The target is a 4Fe4S-binding SPASM domain-containing protein from Nitrospirota.

Target sequence: MIYWLHIARQNDRTMLHKDRCPAVPSHNITTDFWEGGWFEYPDKERALAAMEQSGTNDHRKCPLCKP

Starting antibody Fv (VH and VL, each numbered sequentially): VH: EVQLVQSGAEVKKPGSSVKVSCKASGGTFSKYGYSWVRQAPGQGLEWMGGIIHSLDAINYAQKFQGRVTITADESTSTAYMELSSLRSEDTAVYYCARAPLSTSSGGNYRISWGQGTLVTVSS VL: NFMLTQPHSVSESPGKTVTISCTRSSGKIEDYNVYWYQQRPGSAPTTVIYRNNKRPSGVPDRFSGSIDSSSNSASLTISGLKTEDEADYYCQSSDSSTPGRVFGGGTKLTVL

Predicted structure:
Amino acid sequence: MIYWLHIARQNDRTMLHKDRCPAVPSHNITTDFWEGGWFEYPDKERALAAMEQSGTNDHRKCPLCKP
Amino acid sequence: EVQLVQSGAEVKKPGSSVKVSCKASGGTFSKYGYSWVRQAPGQGLEWMGGIIHSLDAINYAQKFQGRVTITADESTSTAYMELSSLRSEDTAVYYCARAPLSTSSGGNYRISWGQGTLVTVSS
Amino acid sequence: NFMLTQPHSVSESPGKTVTISCTRSSGKIEDYNVYWYQQRPGSAPTTVIYRNNKRPSGVPDRFSGSIDSSSNSASLTISGLKTEDEADYYCQSSDSSTPGRVFGGGTKLTVL
Repeated sequence: MIYWLHIARQNDRTMLHKDRCPAVPSHNITTDFWEGGWFEYPDKERALAAMEQSGTNDHRKCPLCKP
Repeated sequence: EVQLVQSGAEVKKPGSSVKVSCKASGGTFSKYGYSWVRQAPGQGLEWMGGIIHSLDAINYAQKFQGRVTITADESTSTAYMELSSLRSEDTAVYYCARAPLSTSSGGNYRISWGQGTLVTVSS
Repeated sequence: NFMLTQPHSVSESPGKTVTISCTRSSGKIEDYNVYWYQQRPGSAPTTVIYRNNKRPSGVPDRFSGSIDSSSNSASLTISGLKTEDEADYYCQSSDSSTPGRVFGGGTKLTVL
């Protein structure tokens, strides 16, 4: 199952989402890897590992899709 | 001080490929994102793509999609950019640049640039 | 997709103040960080402003960055101009819908 990270370095935050979460953009674009953006992973384990390597300190799970 | 050291200048024929290396002399490789930016003679800066190895994230500018391959070797702290199907319009200085992933760097947030690699494409 | 538009050139006398503009064609300038790079002839770029208005260590405080949402632009301001400030200056930004980074066309600063 695909998982998404939203990395927002301005806010020192990374948010985990499930595939098809309403908060995930309808297009699959990684936008600005310096400042963050949306990153797609093939499973939860890889998404959680990337969250730990994100360089952000505030790691959260999306309250809408509850990953 | 962090230095990004790039491979030397190359002269290539149209239709061939070039692979430029960018070795970091300091800092933990996985704590940085790397970009490749080129500059044709007398022109401005043009982003080609980038890699964040620790996030398994690679992006390419649409213009170069299909011709550019960006890779990294964490064990040697080296990023690579390979550009294929070279044309004379690809004659440029190719720069690597890196930025820290950490959001709490304060006054030491710095985008570091390599010295540049001249690639000349001529028949 | 968006573009960043800079004046081709600006000039000013030593000791004076110059402002280089960077206007964003679509999306709000204030929603994405702006970076400024200095490039002297024959040299690689160096960062003079990051995240809109912050200076890396070693960059003099006479360099400042700002955002103007009403004109949808960013500005690099250099006060107390010195001849060593003569260089090309590039702004750079991004957005959530465009992969990677977008550079402005560059501005040649001449110090007369």

All structures and binding effects here are computational predictions, with no experimental measurements behind them.

## Trial 1: VH L101R

What happens when arginine replaces this CDR-H3 leucine?

The variant is a poorer predicted binder, so the start remains the baseline. VH L101 lies against target R9 and hydrogen-bonds to it through its own backbone. Arginine may be repelled by that positive neighbor, but the variant cannot be placed reliably enough to check.

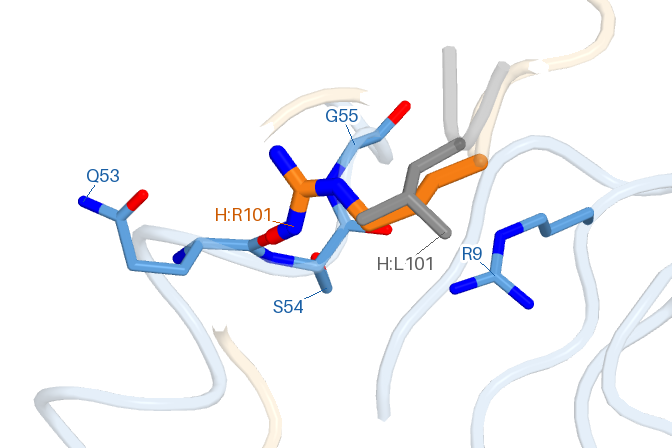
VH L101R, with the old side chain gray, the new one orange, and target R9, Q53, S54 and G55 blue. Here and below, any dashes link polar atoms that lie close in one sampled model; some don't hold up in repeat predictions, and the text doesn't count them.

## Trial 2: VH S35F + VH I52F + VL S94N

How do larger side chains fare in CDR-H1, CDR-H2 and CDR-L3?

Together they are computed to be unfavorable. Originally, VH S35 contacts target W34, VH I52 contacts target F33, and VL S94 hydrogen-bonds to target D32. The phenylalanines may crowd the target's rings, though no dependable complex emerges and no single mutation can be blamed.

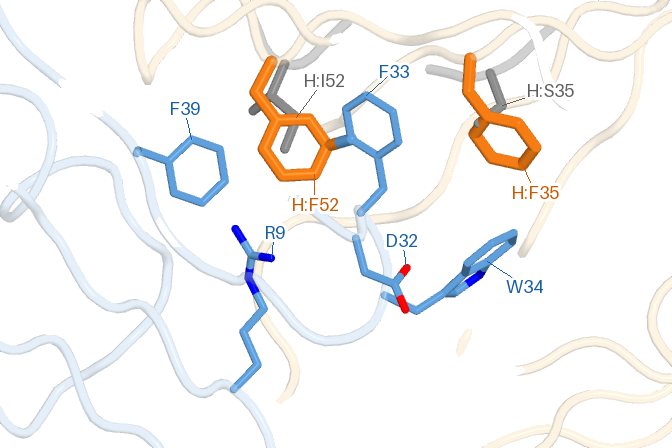
VH I52F + VH S35F with target R9, D32, F33, W34 and F39.

## Trial 3: VL S97F + VL T98R

What do an aromatic ring and a positive charge do in CDR-L3?

The design ranks about the same, and neither mutation is kept. VL S97 has no consistent contact, whereas phenylalanine hydrogen-bonds to target T30 through its backbone. VL 98 trades a glancing touch on target T31 for one on T30, and VH I111 gains contact with target W34. These changes apparently add little.

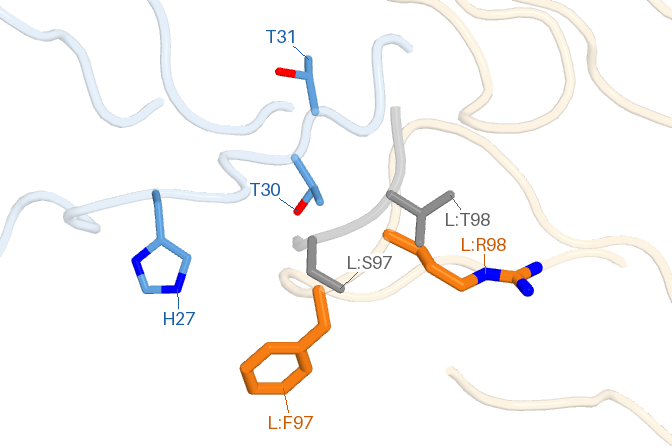
VL S97F + VL T98R with target H27, T30 and T31.

## Trial 4: VH A99M + VH L101D

How does CDR-H3 respond to methionine and aspartate?

The pair is predicted to impair binding and is dropped. In the baseline, VH A99 meets target W34 and VH L101 meets target R9. Aspartate could complement the arginine's charge, but losing leucine's nonpolar surface may cost more. The variant's placement is uncertain, and methionine could also contribute.

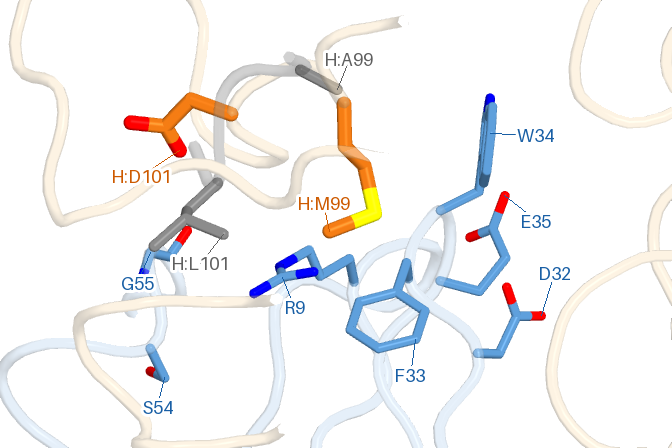
VH A99M + VH L101D with target residues including R9 and W34.

## Trial 5: VL S94D

Does an acid at this CDR-L3 position matter?

Predicted binding is essentially unchanged, and serine stays. The hydrogen bond from VL S94 to target D32 gives way to two negative charges close together. Contact persists and the binder shifts, which may ease the repulsion.

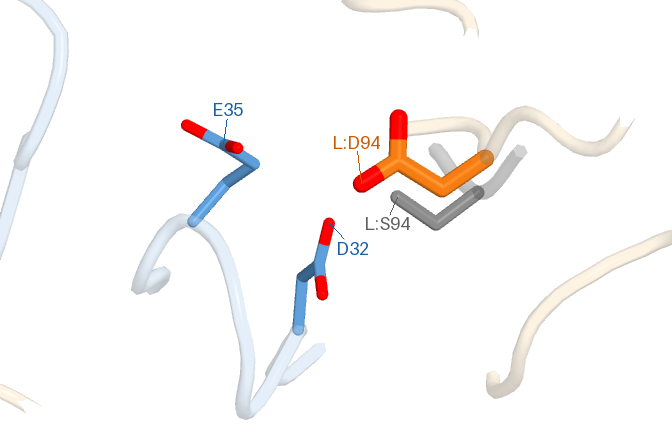
VL S94D with target D32 and E35.

## Trial 6: VH A57M + VH L101Q + VL S96Q

What follows from a methionine in CDR-H2 and a glutamine in each CDR3?

This variant is expected to be a weaker binder and is set aside. Beforehand, VH A57 rests on target F39, VH L101 rests on target R9, and VL S96 grazes target T31. With no trustworthy new arrangement, crowding at VH 57 and loss of the leucine are both possible causes.

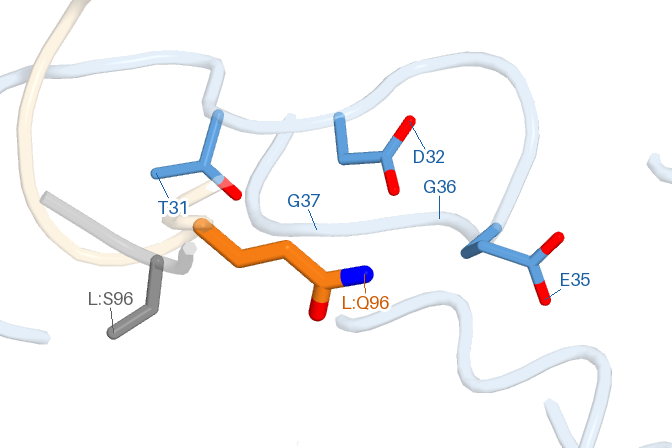
VL S96Q, laid onto the earlier design's pose, with target T31, D32, E35, G36 and G37.

## Trial 7: VL S96V

What if this CDR-L3 serine alone becomes valine?

The result is computed to be neutral, leaving the baseline in place. A faint contact with target T31 is replaced by a hydrogen bond from the valine's backbone to target T30. The nonpolar side chain itself appears to find little to do.

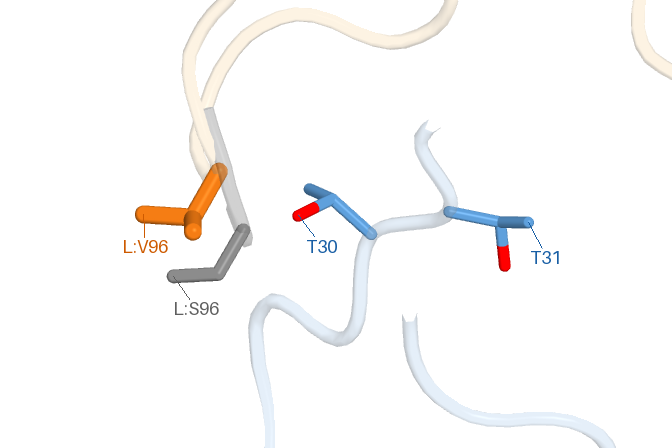
VL S96V with target T30 and T31.

## Trial 8: VH A99I

How does a branched side chain compare with alanine in CDR-H3?

The two rank about equally, and alanine is retained. Both sit against target W34, suggesting that the site accommodates extra bulk without rewarding it.

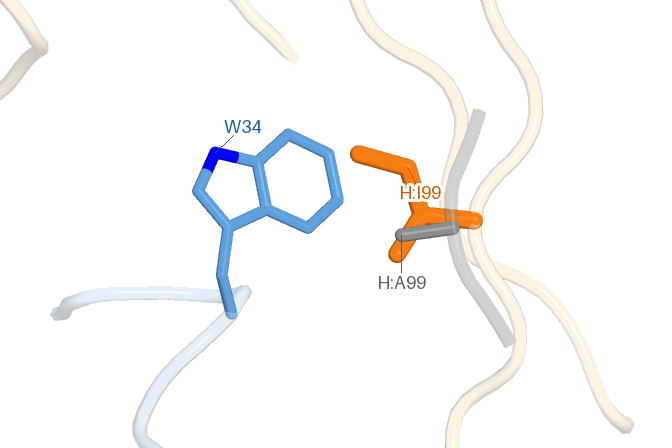
VH A99I with target W34.

## Trial 9: VH I52Y + VH L101Y + VH T103R

What is the effect of two tyrosines and an arginine in the VH loops?

The design ranks worse and is discarded. Baseline VH I52 contacts target F33, and VH L101 contacts target R9. VH T103 fits against target R9 and D12, hydrogen-bonding to D12 and, backbone to backbone, to G55. Larger residues may disrupt this fit, but the new complex is too uncertain to show how.

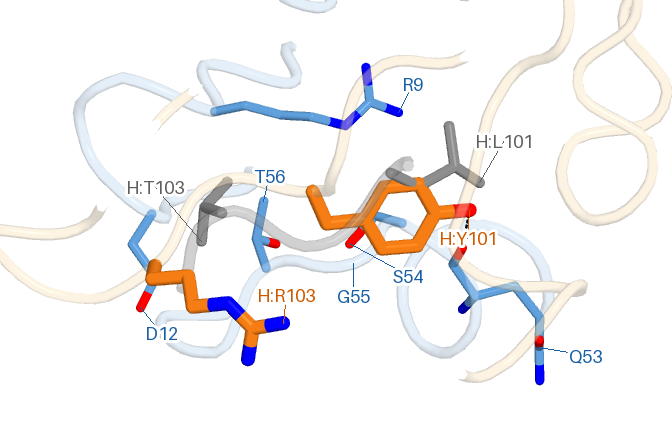
VH T103R + VH L101Y with target residues including R9, D12 and G55.

## Trial 10: VH N59R + VL D31S

What comes of adding a positive charge to CDR-H2 while removing a negative one from CDR-L1?

The pair is predicted to improve binding and enters the baseline. VH N59 only brushes target F33, whereas the longer arginine lies against target T31 and hydrogen-bonds to it. VL 31 skims target Q10 either way. The contacts point toward arginine, although the serine's contribution is not separated out.

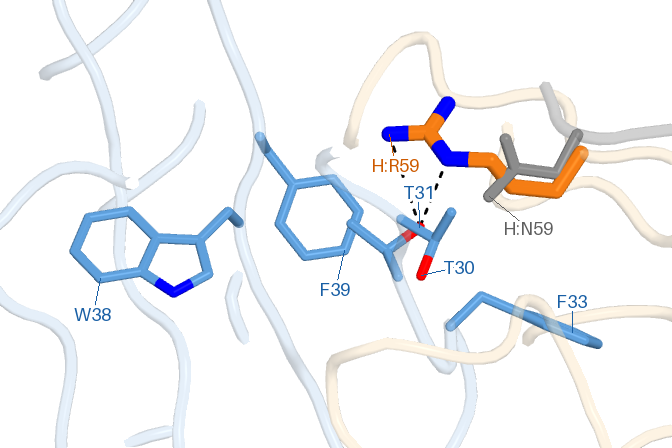
VH N59R with target T30, T31, F33, W38 and F39.

## Trial 11: VH I52V

Does removing one carbon from this CDR-H2 side chain make a difference?

Valine gives a poorer predicted binder, so isoleucine stays. Both contact target F33, but VH L55 loses its contact with target Q53, and VL G100 loses its backbone hydrogen bond with target T31. Isoleucine's size may help seat the surrounding loops.

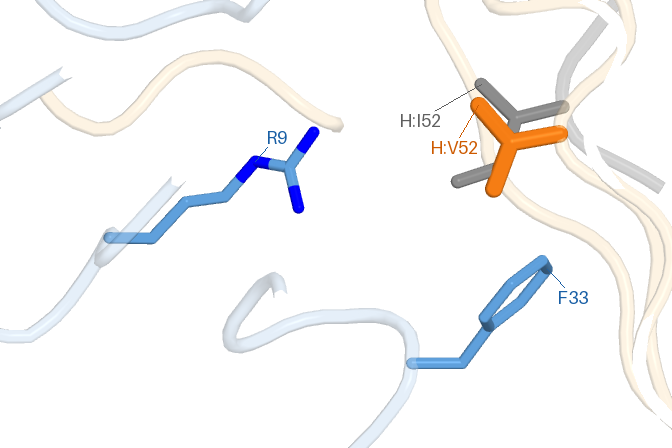
VH I52V with target R9 and F33.

## Trial 12: VH R59D

What does reversing the charge at VH 59 do?

It is computed to be unfavorable, and arginine remains. Aspartate hydrogen-bonds to the backbone of target T31 and contacts F33, but arginine's packing against T31 disappears, as does the backbone bond between VL G100 and that residue. Reach, charge or both may matter.

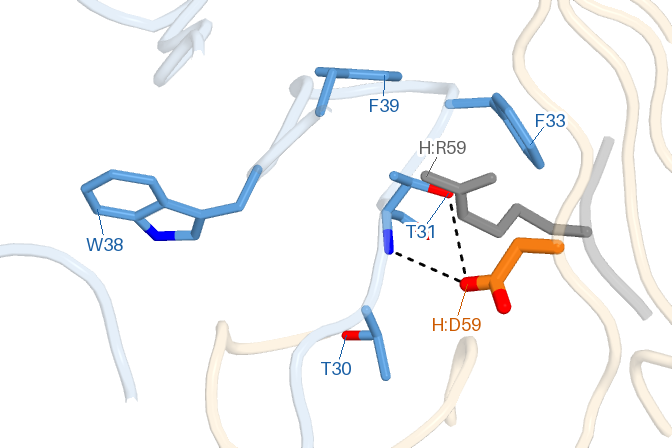
VH R59D with target T30, T31, F33, W38 and F39.

## Trial 13: VH I111W

How does tryptophan fare near the end of CDR-H3?

The variant is expected to be a stronger binder and becomes the baseline. VH I111 has no persistent target contact, while tryptophan reaches target W34. Contact between the two broad aromatic side chains plausibly outweighs the packing lost between VL S94 and target D32.

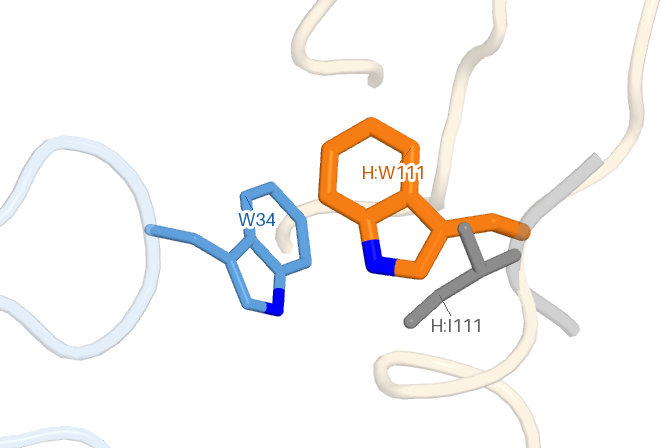
VH I111W with target W34.

## Trial 14: VH N108S + VL T98R + VL R101F

What happens with serine in CDR-H3 plus arginine and phenylalanine in CDR-L3?

The design ranks better, and all three mutations carry forward. VL R101 has no stable contact by this stage, but phenylalanine nestles against target F33 and W34. VL 98 goes from grazing target T30 and T31 to a backbone-to-backbone hydrogen bond with D32, while VH 108 stays uninvolved. Elsewhere, VH I52 gains target W34, and VH L101 stops packing against target R9.

The aromatic contact is an attractive explanation, especially as the earlier pair containing VL T98R is neutral, but no variant isolates it.

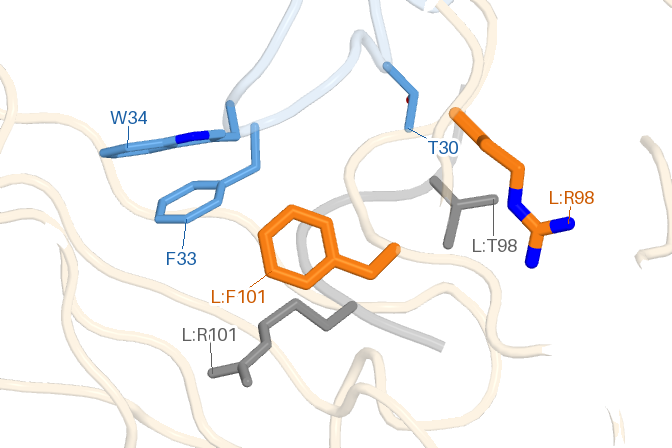
VL T98R + VL R101F with target T30, F33 and W34.

## Trial 15: VH L101P

What does proline do at this CDR-H3 position?

It makes a far poorer predicted binder and is rejected. VH L101 now contacts target W34 while keeping its backbone hydrogen bond to target R9. Proline holds neither, perhaps because it lacks an amide hydrogen and constrains the loop.

The binder shifts, separating VH I52 from target W34 and breaking the hydrogen bonds from VH R59 to target W38 and VH T103 to target D12. New contacts of VH K31 and VH S54 with target Q53, and of VH S35 with target W34, evidently do not compensate.

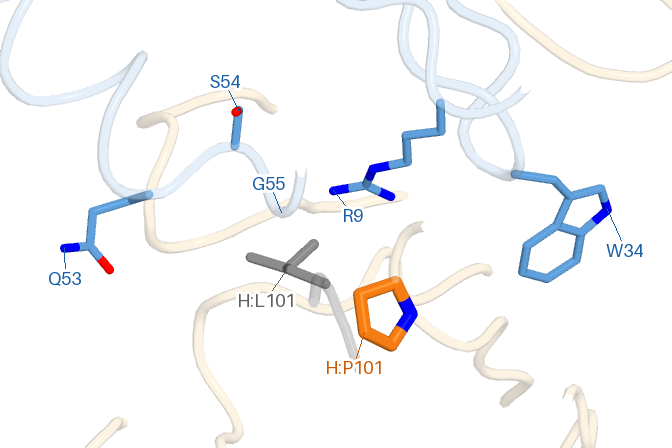
VH L101P with target R9, W34, Q53, S54 and G55.

## Trial 16: VH W111I

How does the original isoleucine compare in these new surroundings?

The reversion is predicted to impair binding, so tryptophan is kept. Isoleucine now contacts target W34, as do VH A97 and VL Y35. However, VH I52 and VH L101 lose that ring, the leucine returning to target R9, and VH R59 loses target F39. The larger side chain may organize the packing around target W34 more effectively.

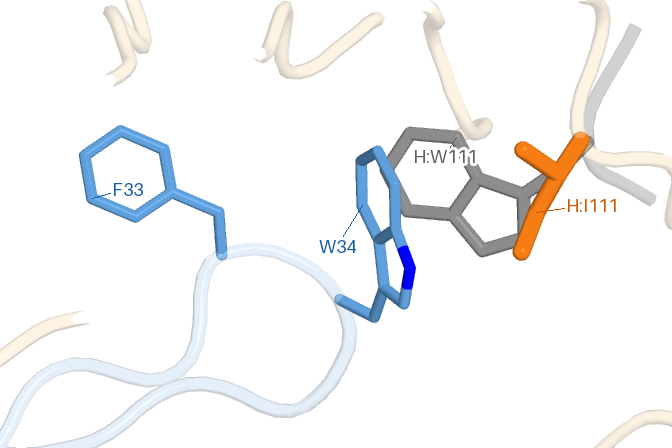
VH W111I with target F33 and W34.

## Trial 17: VL D95N

Does neutralizing this CDR-L3 aspartate change anything?

Predicted binding stays about level, and the baseline stands. Either residue makes only marginal contact with target D32, so there is probably little repulsion to relieve.

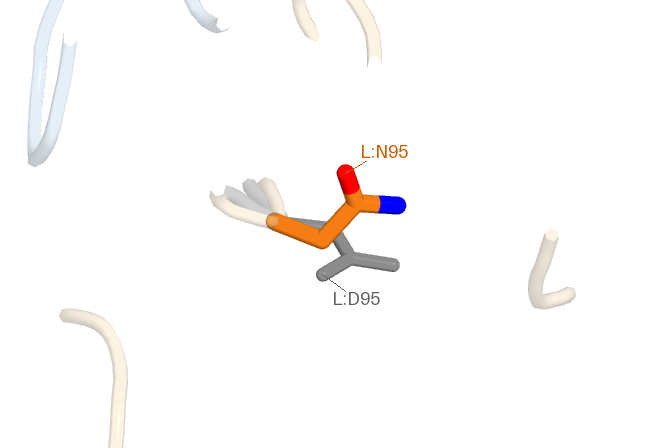
VL D95N, with no target residue near enough to be drawn.

## What the predictions favor

The best design comes from trial 14 and ranks far better than the start, with a confidently predicted interface. It carries VH N59R + VH N108S + VH I111W + VL D31S + VL T98R + VL R101F.

Final sequence: VH: EVQLVQSGAEVKKPGSSVKVSCKASGGTFSKYGYSWVRQAPGQGLEWMGGIIHSLDAIRYAQKFQGRVTITADESTSTAYMELSSLRSEDTAVYYCARAPLSTSSGGSYRWSWGQGTLVTVSS VL: NFMLTQPHSVSESPGKTVTISCTRSSGKIESYNVYWYQQRPGSAPTTVIYRNNKRPSGVPDRFSGSIDSSSNSASLTISGLKTEDEADYYCQSSDSSRPGFVFGGGTKLTVL

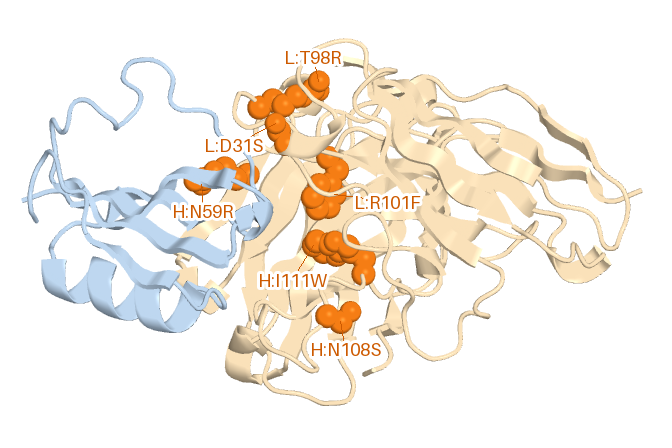
The final complex, with the target pale blue, the binder pale orange, and side chains that differ from the start as orange spheres.

The predictions favor surrounding target F33 and W34 with aromatic and aliphatic side chains. VH I52 and VL F101 touch both rings, VH W47 meets the first, and VH A99, L101 and W111 meet the second. Tryptophan at VH 111 has the clearest support, outranking isoleucine in two backgrounds. VH L55 and A57 extend the nonpolar surface onto target F39, while the long arginine at VH 59 spans target F33 and F39 and hydrogen-bonds to the backbone of W38.

Polar groups complete the modelled interface. VH T103 hydrogen-bonds to target D12, G55 and N57, and VL N33 and Y35 to target E35. The backbones of VL R98 and P99 pair with those of target D32 and F33.

The predictions argue against valine at VH 52, aspartate at VH 59, and arginine or especially proline at VH 101. Other replacements of that leucine, and aromatic residues at VH 52, also merit caution, though they rank worse in combinations and are never tried alone.